The target is an RrF2 family transcriptional regulator from Raoultibacter.

Target sequence: MRIKATIDYAIRAVLYLAVKGEQCSSREISEAMHIPRDLLVQIAIRLRQASILAAQSGKYGGYSLMKKPADITLYDVVSAMEDEPALPGQDSFCEVTDKGAAELVVGTYQMLQTGLEKSLASTTIEQIAEKKAIPQPEFATA

Starting minibinder sequence: SDILESLSNYLKRLQFEFAFSENLLSFAYAVAKGNEEAGKKALKSLQKMKDEQKDPEQKKHVKKYIKMAKKLAKKMKKKKKH

Computed backbone of the complex, before any changes:
């Protein structure tokens, strides 16, 4: 599975607003972070629905964060852009008929899925924006 | 620019974790179905991804994944003995 470009762009938009600490126009965000304007508009709709940013109408309107950068995780941003931030391969579980074997596959998937969620949730927009040490993503846990 | 590079590095690491997890799930599935050939192929892919890592920290992380895969195979062998 590849990380979708819209997830990358969404994180960029949120990062820019965090660094600026003020309302920014879509043009400013698009130009500064190299985000296609039409995609930024679509991304902003989803980020608004998730209560991550607010939109101000009018000629001099723009976007601003609704939460402090320290309170915005990458999990929050990814979840706003995905219906289900999930590992691939869920459909193959239905082919395993032995109960013990099915439990192994399901258990492995759940461990990796939990690791994905924890990895994304452990990284805040503040950490990236302030260039702090960023925890390495790690899905497999002991 | 520094922020964009930092994000790019994080997303590259995240993409690697997705790819490695897919291979680990393929291994678990192969073990669960008793498919020795598929299991060997998945383990070989995991070891190849390890050998391609040049960053010592990433290589250590990949080794942890391979250890988990072997641990899962051990669990299945113990269950089959019962």
């Amino acid at each position: 599975m590849r990380i979708k470009a819209t997830i990358d762009y969404a994180i960029r938009a949120v990062l820019y607003l965090a660094v600026k600490g003020e309302q920014c126009s879509s043009r400013e965000i698009s130009e500064a972070m190299h985000i296609p304007r039409d995609l930024l508009v679509q991304i902003a709709i989803r980020l608004r629905q998730a209560s991550i940013l607010a939109a101000q109408s009018g000629k001099y309107g723009g976007y601003s964060l609704m939460k402090k950068p320290a309170d915005i995780t990458l999990y929050d941003v990814v979840s706003a852009m995905e219906d289900e931030p999930a590992l691939p391969g869920q459909d193959s579980f239905c082919e395993v008929t032995d109960k013990g074997a099915a439990e192994l596959v399901v258990g492995t998937y759940q461990m990796l899925q939990t690791g994905l969620e924890k990895s994304l949730a452990s990284t805040t927009i503040e950490q990236i924006a302030e260039k702090k040490a960023i925890p390495q993503p790690e899905f497999a846990t002991a | 620019s520094d922020i964009l590079e930092s994000l790019s590095n994080y997303l590259k690491r995240l993409q690697f974790e997705f790819a490695f997890s897919e291979n680990l799930l393929s291994f678990a599935y192969a073990v669960a179905k008793g498919n020795e050939e598929a299991g060997k192929k998945a383990l070989k892919s995991l070891q190849k991804m390890k050998d391609e890592q040049k960053d010592p920290e990433q290589k250590k992380h990949v080794k942890k994944y391979i250890k988990m895969a072997k641990k899962l195979a051990k669990k299945m062998k113990k269950k089959k003995k019962h």

All structures and binding outcomes here are computed predictions, with no affinity measurement behind them.

The first step mutates the starting design, the initial reference, with Leu11Ile, and the predicted affinity shows a large decline. Leu11, in the binder's first helix, rests against the target's Asp8. Isoleucine gives up that contact and meets the target's Ile3 instead, while the binder's distant His61 separates from the target's Glu138. The two side chains are the same size, so the cost probably lies in shape: isoleucine branches next to the backbone, which redistributes its bulk and suits a helix less well. Leucine stays.

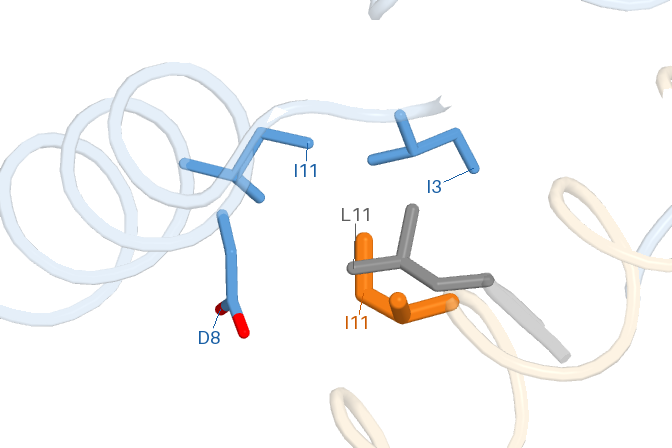
Leu11Ile near the target's Ile3, Asp8 and Ile11, with the old side chain gray, the new one orange and target residues blue. Here and below, any dashes link polar atoms that lie close in one sampled model; only those that persist from model to model count as bonds in the text.

For Ala28Val, the binding outlook is positive, with a clear predicted gain. Farther along the first helix, Ala28 touches the target's Thr108, whereas valine reaches Val105. Its extra methyl groups plausibly fill nonpolar space that alanine leaves open. Elsewhere, the binder's Phe20, Leu25 and Tyr65 pick up contacts with the target's Phe139, Leu87 and Met111, respectively, although binder Ala32 leaves target Ala101 and binder His61 leaves target Glu138. The Val28 design becomes the reference.

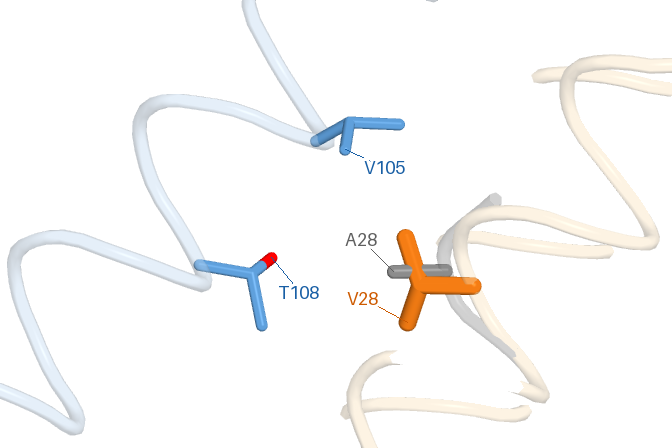
Ala28Val beside the target's Val105 and Thr108.

Leu11Phe seems to diminish predicted affinity sharply. In the current reference, Leu11 touches the target's Ile3 and Asp8. Phenylalanine keeps both and adds the target's Ile11, but the binder's Tyr10 loses a hydrogen bond to target Thr123, and its Phe20 comes away from target Phe139. A new bond from binder Lys33 to the backbone of target Glu95 does not make up the loss. Taken with the isoleucine result, this suggests a site fitted to leucine's shape, where a rigid ring can touch more and still sit less well. Leu11 is retained.

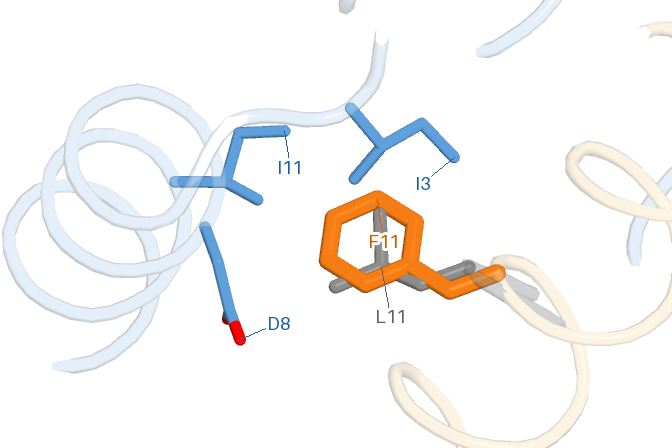
Leu11Phe with the target's Ile3, Asp8 and Ile11.

With Ile3Trp, predicted affinity makes no real departure from the reference. The binder's Ile3, near the start of the first helix, lies against the target's Leu15, Val19 and Ala129. Tryptophan covers the same hydrophobic patch and extends to Met33 and Ile128. Nearby contacts shift in both directions: binder Leu7 gains target Ile128, binder Leu4 loses target Arg12, and binder Tyr10 trades its hydrogen bond to target Thr123 for one to the backbone of Ser119. There appears to be room for a large ring but no net reward, and the mutation is not kept.

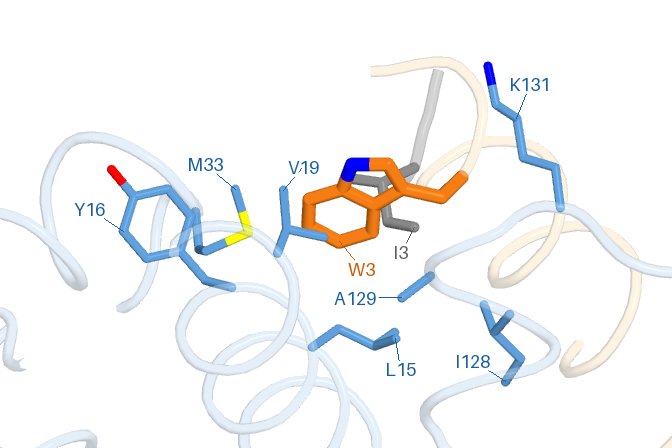
Ile3Trp among the target's Leu15, Val19, Met33, Ile128 and Ala129.

The computed binding outlook for Ala32Ile is strongly negative. Ala32, a turn beyond Val28, sits against the target's Val96. Isoleucine contacts the target's Ala101 and Val105 instead, and the opposite end of the helix suffers: the binder's Asp2 loses its salt bridge to target Lys131, its Leu7 leaves target Leu15, and its Tyr10 no longer bonds to target Thr123. One reading is that the helix approaches the target too closely here for a bulky group, so that adding one disturbs its whole placement. The reference keeps alanine.

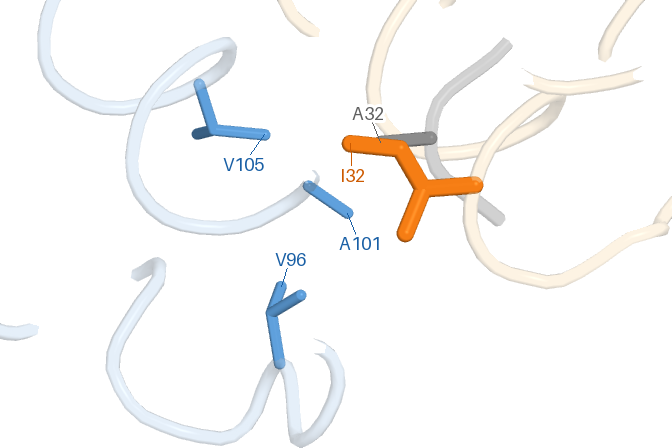
Ala32Ile next to the target's Val96, Ala101 and Val105.

Glu22Met seems to weaken predicted binding. Glu22, midway along the first helix, touches Pro88 in a target loop. Methionine holds that contact and adds the target's Leu87, and binder Val28 gains target Thr108. However, the binder loses the hydrogen bonds from Tyr10 to target Thr123 and from Gln15 to the backbone of target Ile3, along with the contact between its Phe20 and target Phe139. Despite its nonpolar neighbors, the position may be better served by a charged group that can stay hydrated. Glutamate remains.

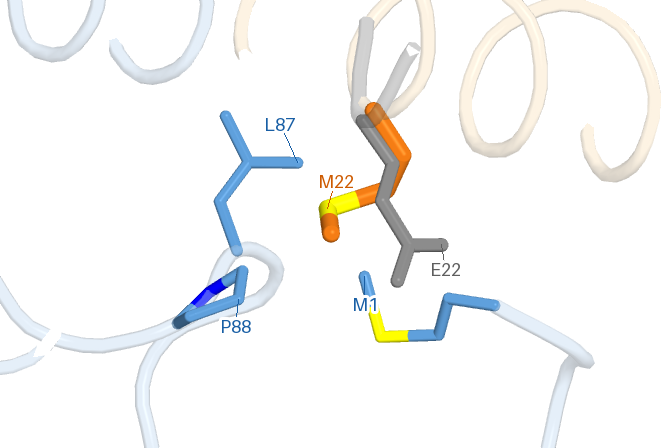
Glu22Met near the target's Met1, Leu87 and Pro88.

Val28Ser brings a large decline in predicted affinity. Serine abandons valine's contact with the target's Val105 and instead touches and hydrogen-bonds to Thr108. The binder's Tyr10 and Tyr29 also lose hydrogen bonds, to target Thr123 and the Ser92 backbone, and binder Tyr65 parts from target Met111. Valine is now preferred over both alanine and serine, which supports the idea that this spot needs nonpolar volume and that a hydrogen bond is a poor substitute. Val28 stays in the reference.

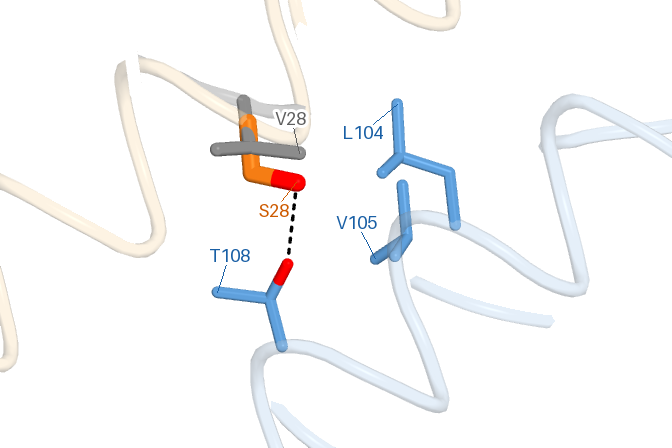
Val28Ser with the target's Leu104, Val105 and Thr108.

The predicted binding outlook for Gln15Glu is neutral. The binder's Gln15 lies along the target's N-terminal segment, touching Arg2 and Ile3 and hydrogen-bonding to the Ile3 backbone. Glutamate keeps only the side-on contact with target Ile3, and it forms no salt bridge with Arg2 despite the opposite charge. The lost hydrogen bond seems to have been worth little. The reference is unchanged.

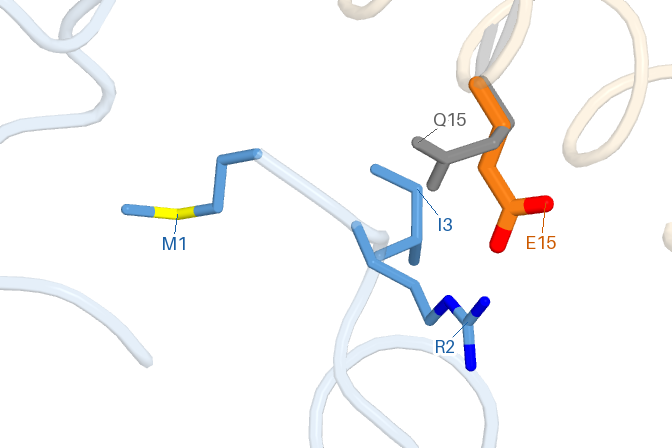
Gln15Glu beside the target's Met1, Arg2 and Ile3.

Gln15Gly seems to leave predicted affinity intact. With no side chain, the position only grazes the target's Met1 and Ile3, and the backbone hydrogen bond is again absent. Far away, binder Leu72 loses touch with target Leu104. Since neither adding a charge nor removing the side chain matters much, Gln15 probably contributes little, however convincing its contacts look. Glycine offers no benefit and is not carried forward.

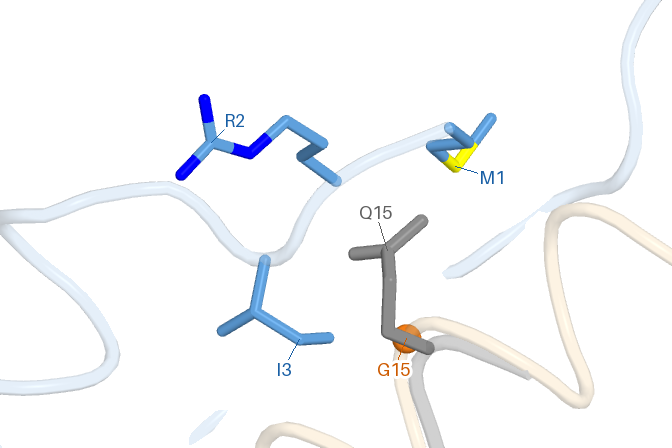
Gln15Gly beside the target's Met1, Arg2 and Ile3.

For Glu17Gln, predicted affinity shows a clear improvement over the reference. The binder's Glu17 lies against Pro137 and Phe139 in the target's C-terminal tail. Glutamine preserves these contacts and also engages a target helix, touching Leu116 and hydrogen-bonding to Ser119 and the backbone of Gly115. A likely reason is that an amide can donate a hydrogen bond to a backbone carbonyl, which a carboxylate cannot, and is cheaper to bury among nonpolar groups. In addition, binder Glu22 bonds to the backbone of target Met1, binder Val28 adds target Thr108, and binder Leu25 exchanges target Leu112 for Phe93. The design carrying Gln17 and Val28 becomes the reference.

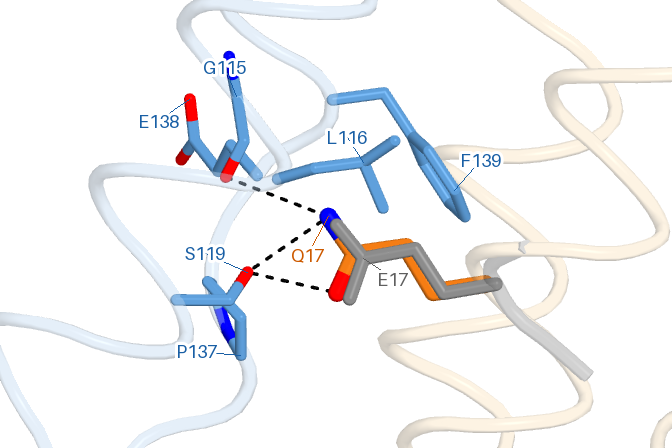
Glu17Gln among the target's Gly115, Leu116, Ser119, Pro137 and Phe139.

Tyr29Leu has a neutral computed binding outlook. Tyr29, toward the end of the first helix, contacts the target's Ser92, Phe93 and Val96, with hydrogen bonds to Glu95 and the Ser92 backbone. Leucine touches Ser92 and Val105 and can make neither bond. Binder Lys33 also loses its backbone bond to target Glu95 and its contact with Val96, and binder Leu25 leaves target Thr108. The contacts do not readily explain why so much can go at no cost, though the new nonpolar contact with Val105 may compensate. Tyrosine is kept.

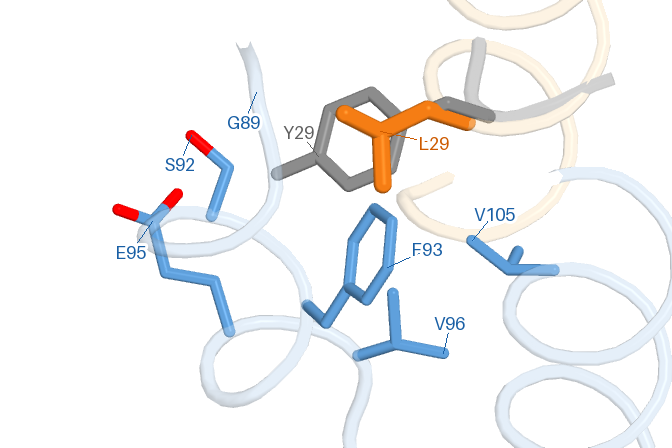
Tyr29Leu with the target's Ser92, Phe93, Glu95, Val96 and Val105.

Arg13Lys seems to have little effect on predicted affinity. The binder's Arg13 leans on Gln136 in the target's tail, and lysine moves to the adjacent Pro137. Both are long and positively charged, and neither makes a salt bridge to the target here, so they appear interchangeable. The reference retains arginine.

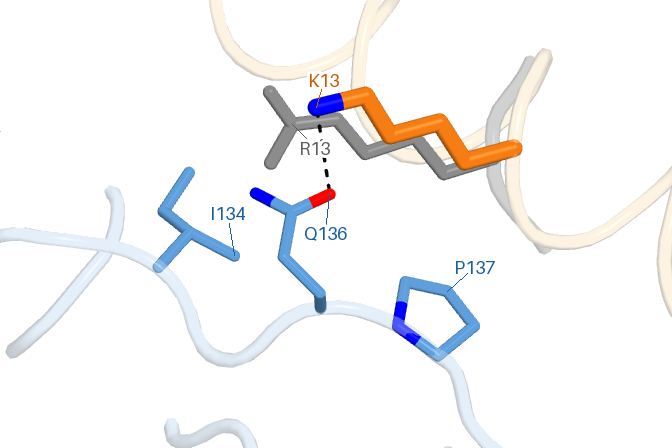
Arg13Lys near the target's Ile134, Gln136 and Pro137.

Tyr65Phe leaves predicted affinity level with the reference. From the binder's third helix, Tyr65 rests on the target's Phe139 and hydrogen-bonds to the backbone of Phe139, Ala140 and Thr141. Phenylalanine, lacking the hydroxyl, keeps only the contact with Phe139. Any contribution from this position therefore probably comes from the ring, as bonds to an exposed chain end compete with water. The mutation is not adopted.

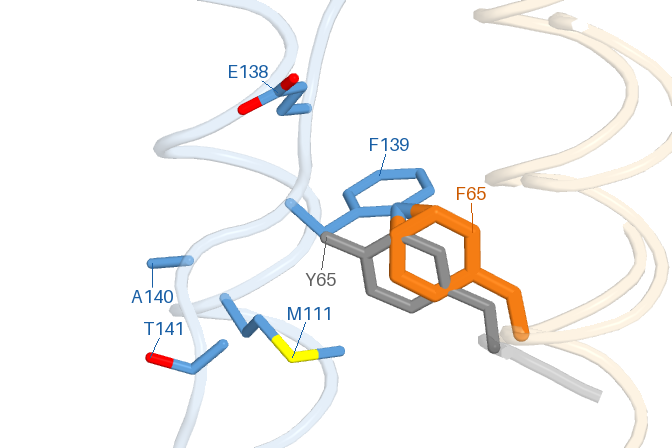
Tyr65Phe against the target's Phe139, Ala140 and Thr141.

The modelled binding outlook for Phe18Tyr is also neutral. Phe18, near the middle of the first helix, sits among the target's Met1, Ile3 and Leu116. Tyrosine keeps Met1 and Leu116, exchanges Ile3 for Leu87, and hydrogen-bonds to the backbone of Ala86. That bond may only repay the cost of taking a hydroxyl out of water and into a hydrophobic site. Phenylalanine stays.

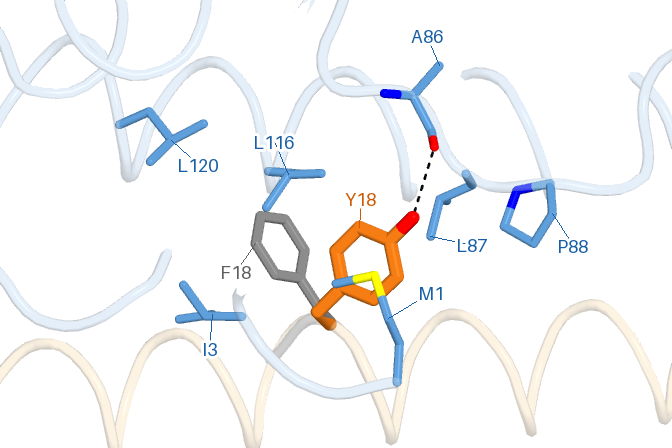
Phe18Tyr among the target's Met1, Ile3, Ala86, Leu87 and Leu116.

Lys79Ile seems to preserve predicted affinity. Lys79, near the binder's C-terminal end in the third helix, only brushes the target's Gly100. Isoleucine comes marginally within reach of the target's Asp98, Gly100 and Leu104, without settling against any of them. The position is probably too peripheral for added hydrophobicity to count, and the reference keeps lysine.

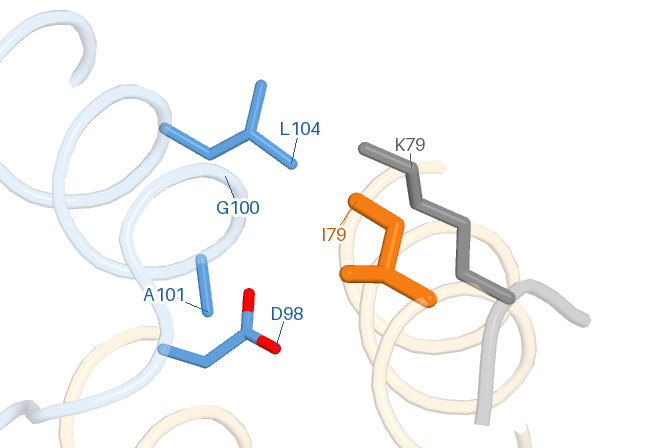
Lys79Ile near the target's Asp98, Gly100 and Leu104.

Glu22Leu shows a clear decline in predicted affinity from the reference. Like methionine, leucine touches the target's Leu87 and Pro88, and it gives up the hydrogen bond that Glu22 now makes to the backbone of target Met1. Binder Tyr29 also detaches from target Ser92, and binder Lys33 loses its bond to the backbone of target Glu95. The Met1 bond cannot be the whole explanation, because methionine fared worse against a reference that lacked it. Both results fit a broader preference for a polar or acidic group near the target's N-terminus. Glu22 is retained.

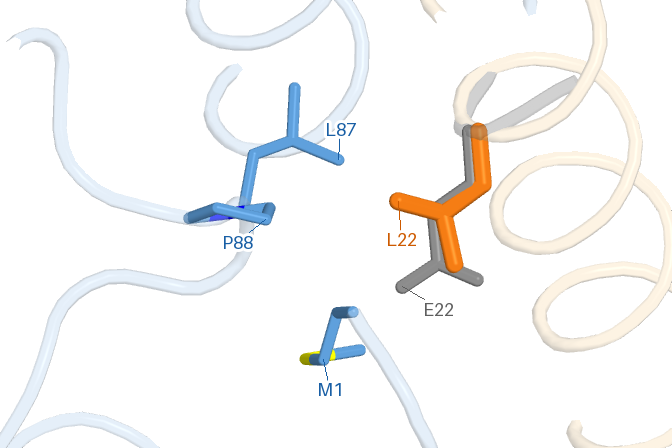
Glu22Leu near the target's Met1, Leu87 and Pro88.

For Tyr10Gln, the predicted binding outlook is neutral. The binder's Tyr10 nestles among the target's Leu74, Thr123, Ile128 and Ile134, hydrogen-bonding to Thr123 and the Ser119 backbone. Glutamine instead touches Ala133 and Ile134 and bonds to the Ile134 backbone. Binder Gln17 loses its links to target Gly115 and Leu116, and binder Leu11 leaves target Ile3, while binder Tyr29 gains target Val105 and binder His61 bonds to the backbone of target Pro137. The contacts do not show why these changes balance. The result does caution against blaming earlier declines on the lost bond from Tyr10 to Thr123 alone. The mutation is not carried forward.

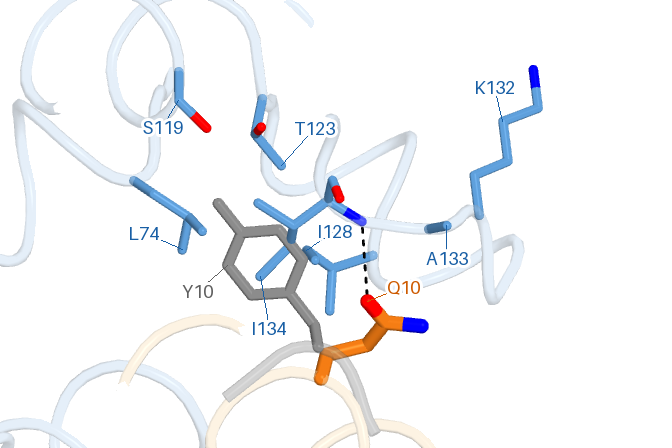
Tyr10Gln with the target's Leu74, Ser119, Thr123, Ile128, Ala133 and Ile134.

The best design overall carries Ala28Val and Glu17Gln. It is predicted to bind far better than the starting design, and its interface is modelled with confidence.

Final minibinder sequence: SDILESLSNYLKRLQFQFAFSENLLSFVYAVAKGNEEAGKKALKSLQKMKDEQKDPEQKKHVKKYIKMAKKLAKKMKKKKKH

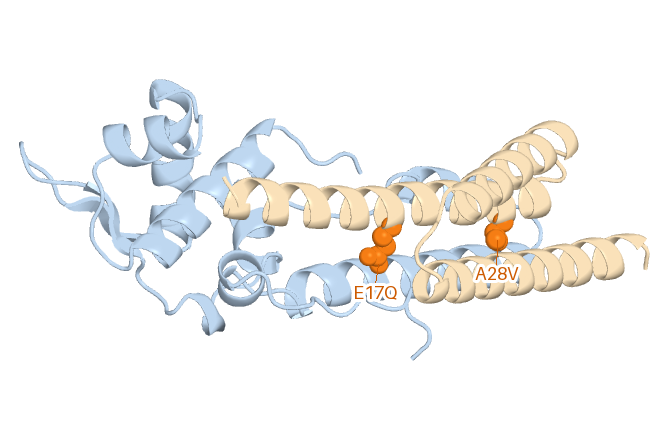
The final complex, with the target pale blue, the binder pale orange and the side chains of the Glu17Gln and Ala28Val mutations as orange spheres.

Against this target, the predictions favor a long first helix that lays nonpolar side chains along the surface running from the target's Leu15 past Ile3, Leu116 and Leu112 to Val105, with the third helix adding contacts at Phe139, Met111 and Leu104. The most sensitive binder positions are 11, 17, 22, 28 and 32. They favor leucine at 11 near the target's Ile3 and Asp8, a neutral amide at 17 to reach its Gly115 and Ser119, glutamate at 22 beside its Met1 and Pro88, valine at 28 against its Val105 and Thr108, and a small alanine at 32 against its Val96. Binder positions 3, 10, 13, 15, 18, 29, 65 and 79 tolerate the individual substitutions tried, without predicted gain.

The predictions argue against isoleucine or phenylalanine at binder position 11, a negative charge at 17, hydrophobic replacements at 22, a small polar residue at 28 and bulk at 32. They reward side chains whose shape and polarity match their site, and an extra contact or hydrogen bond is not enough by itself to raise predicted affinity.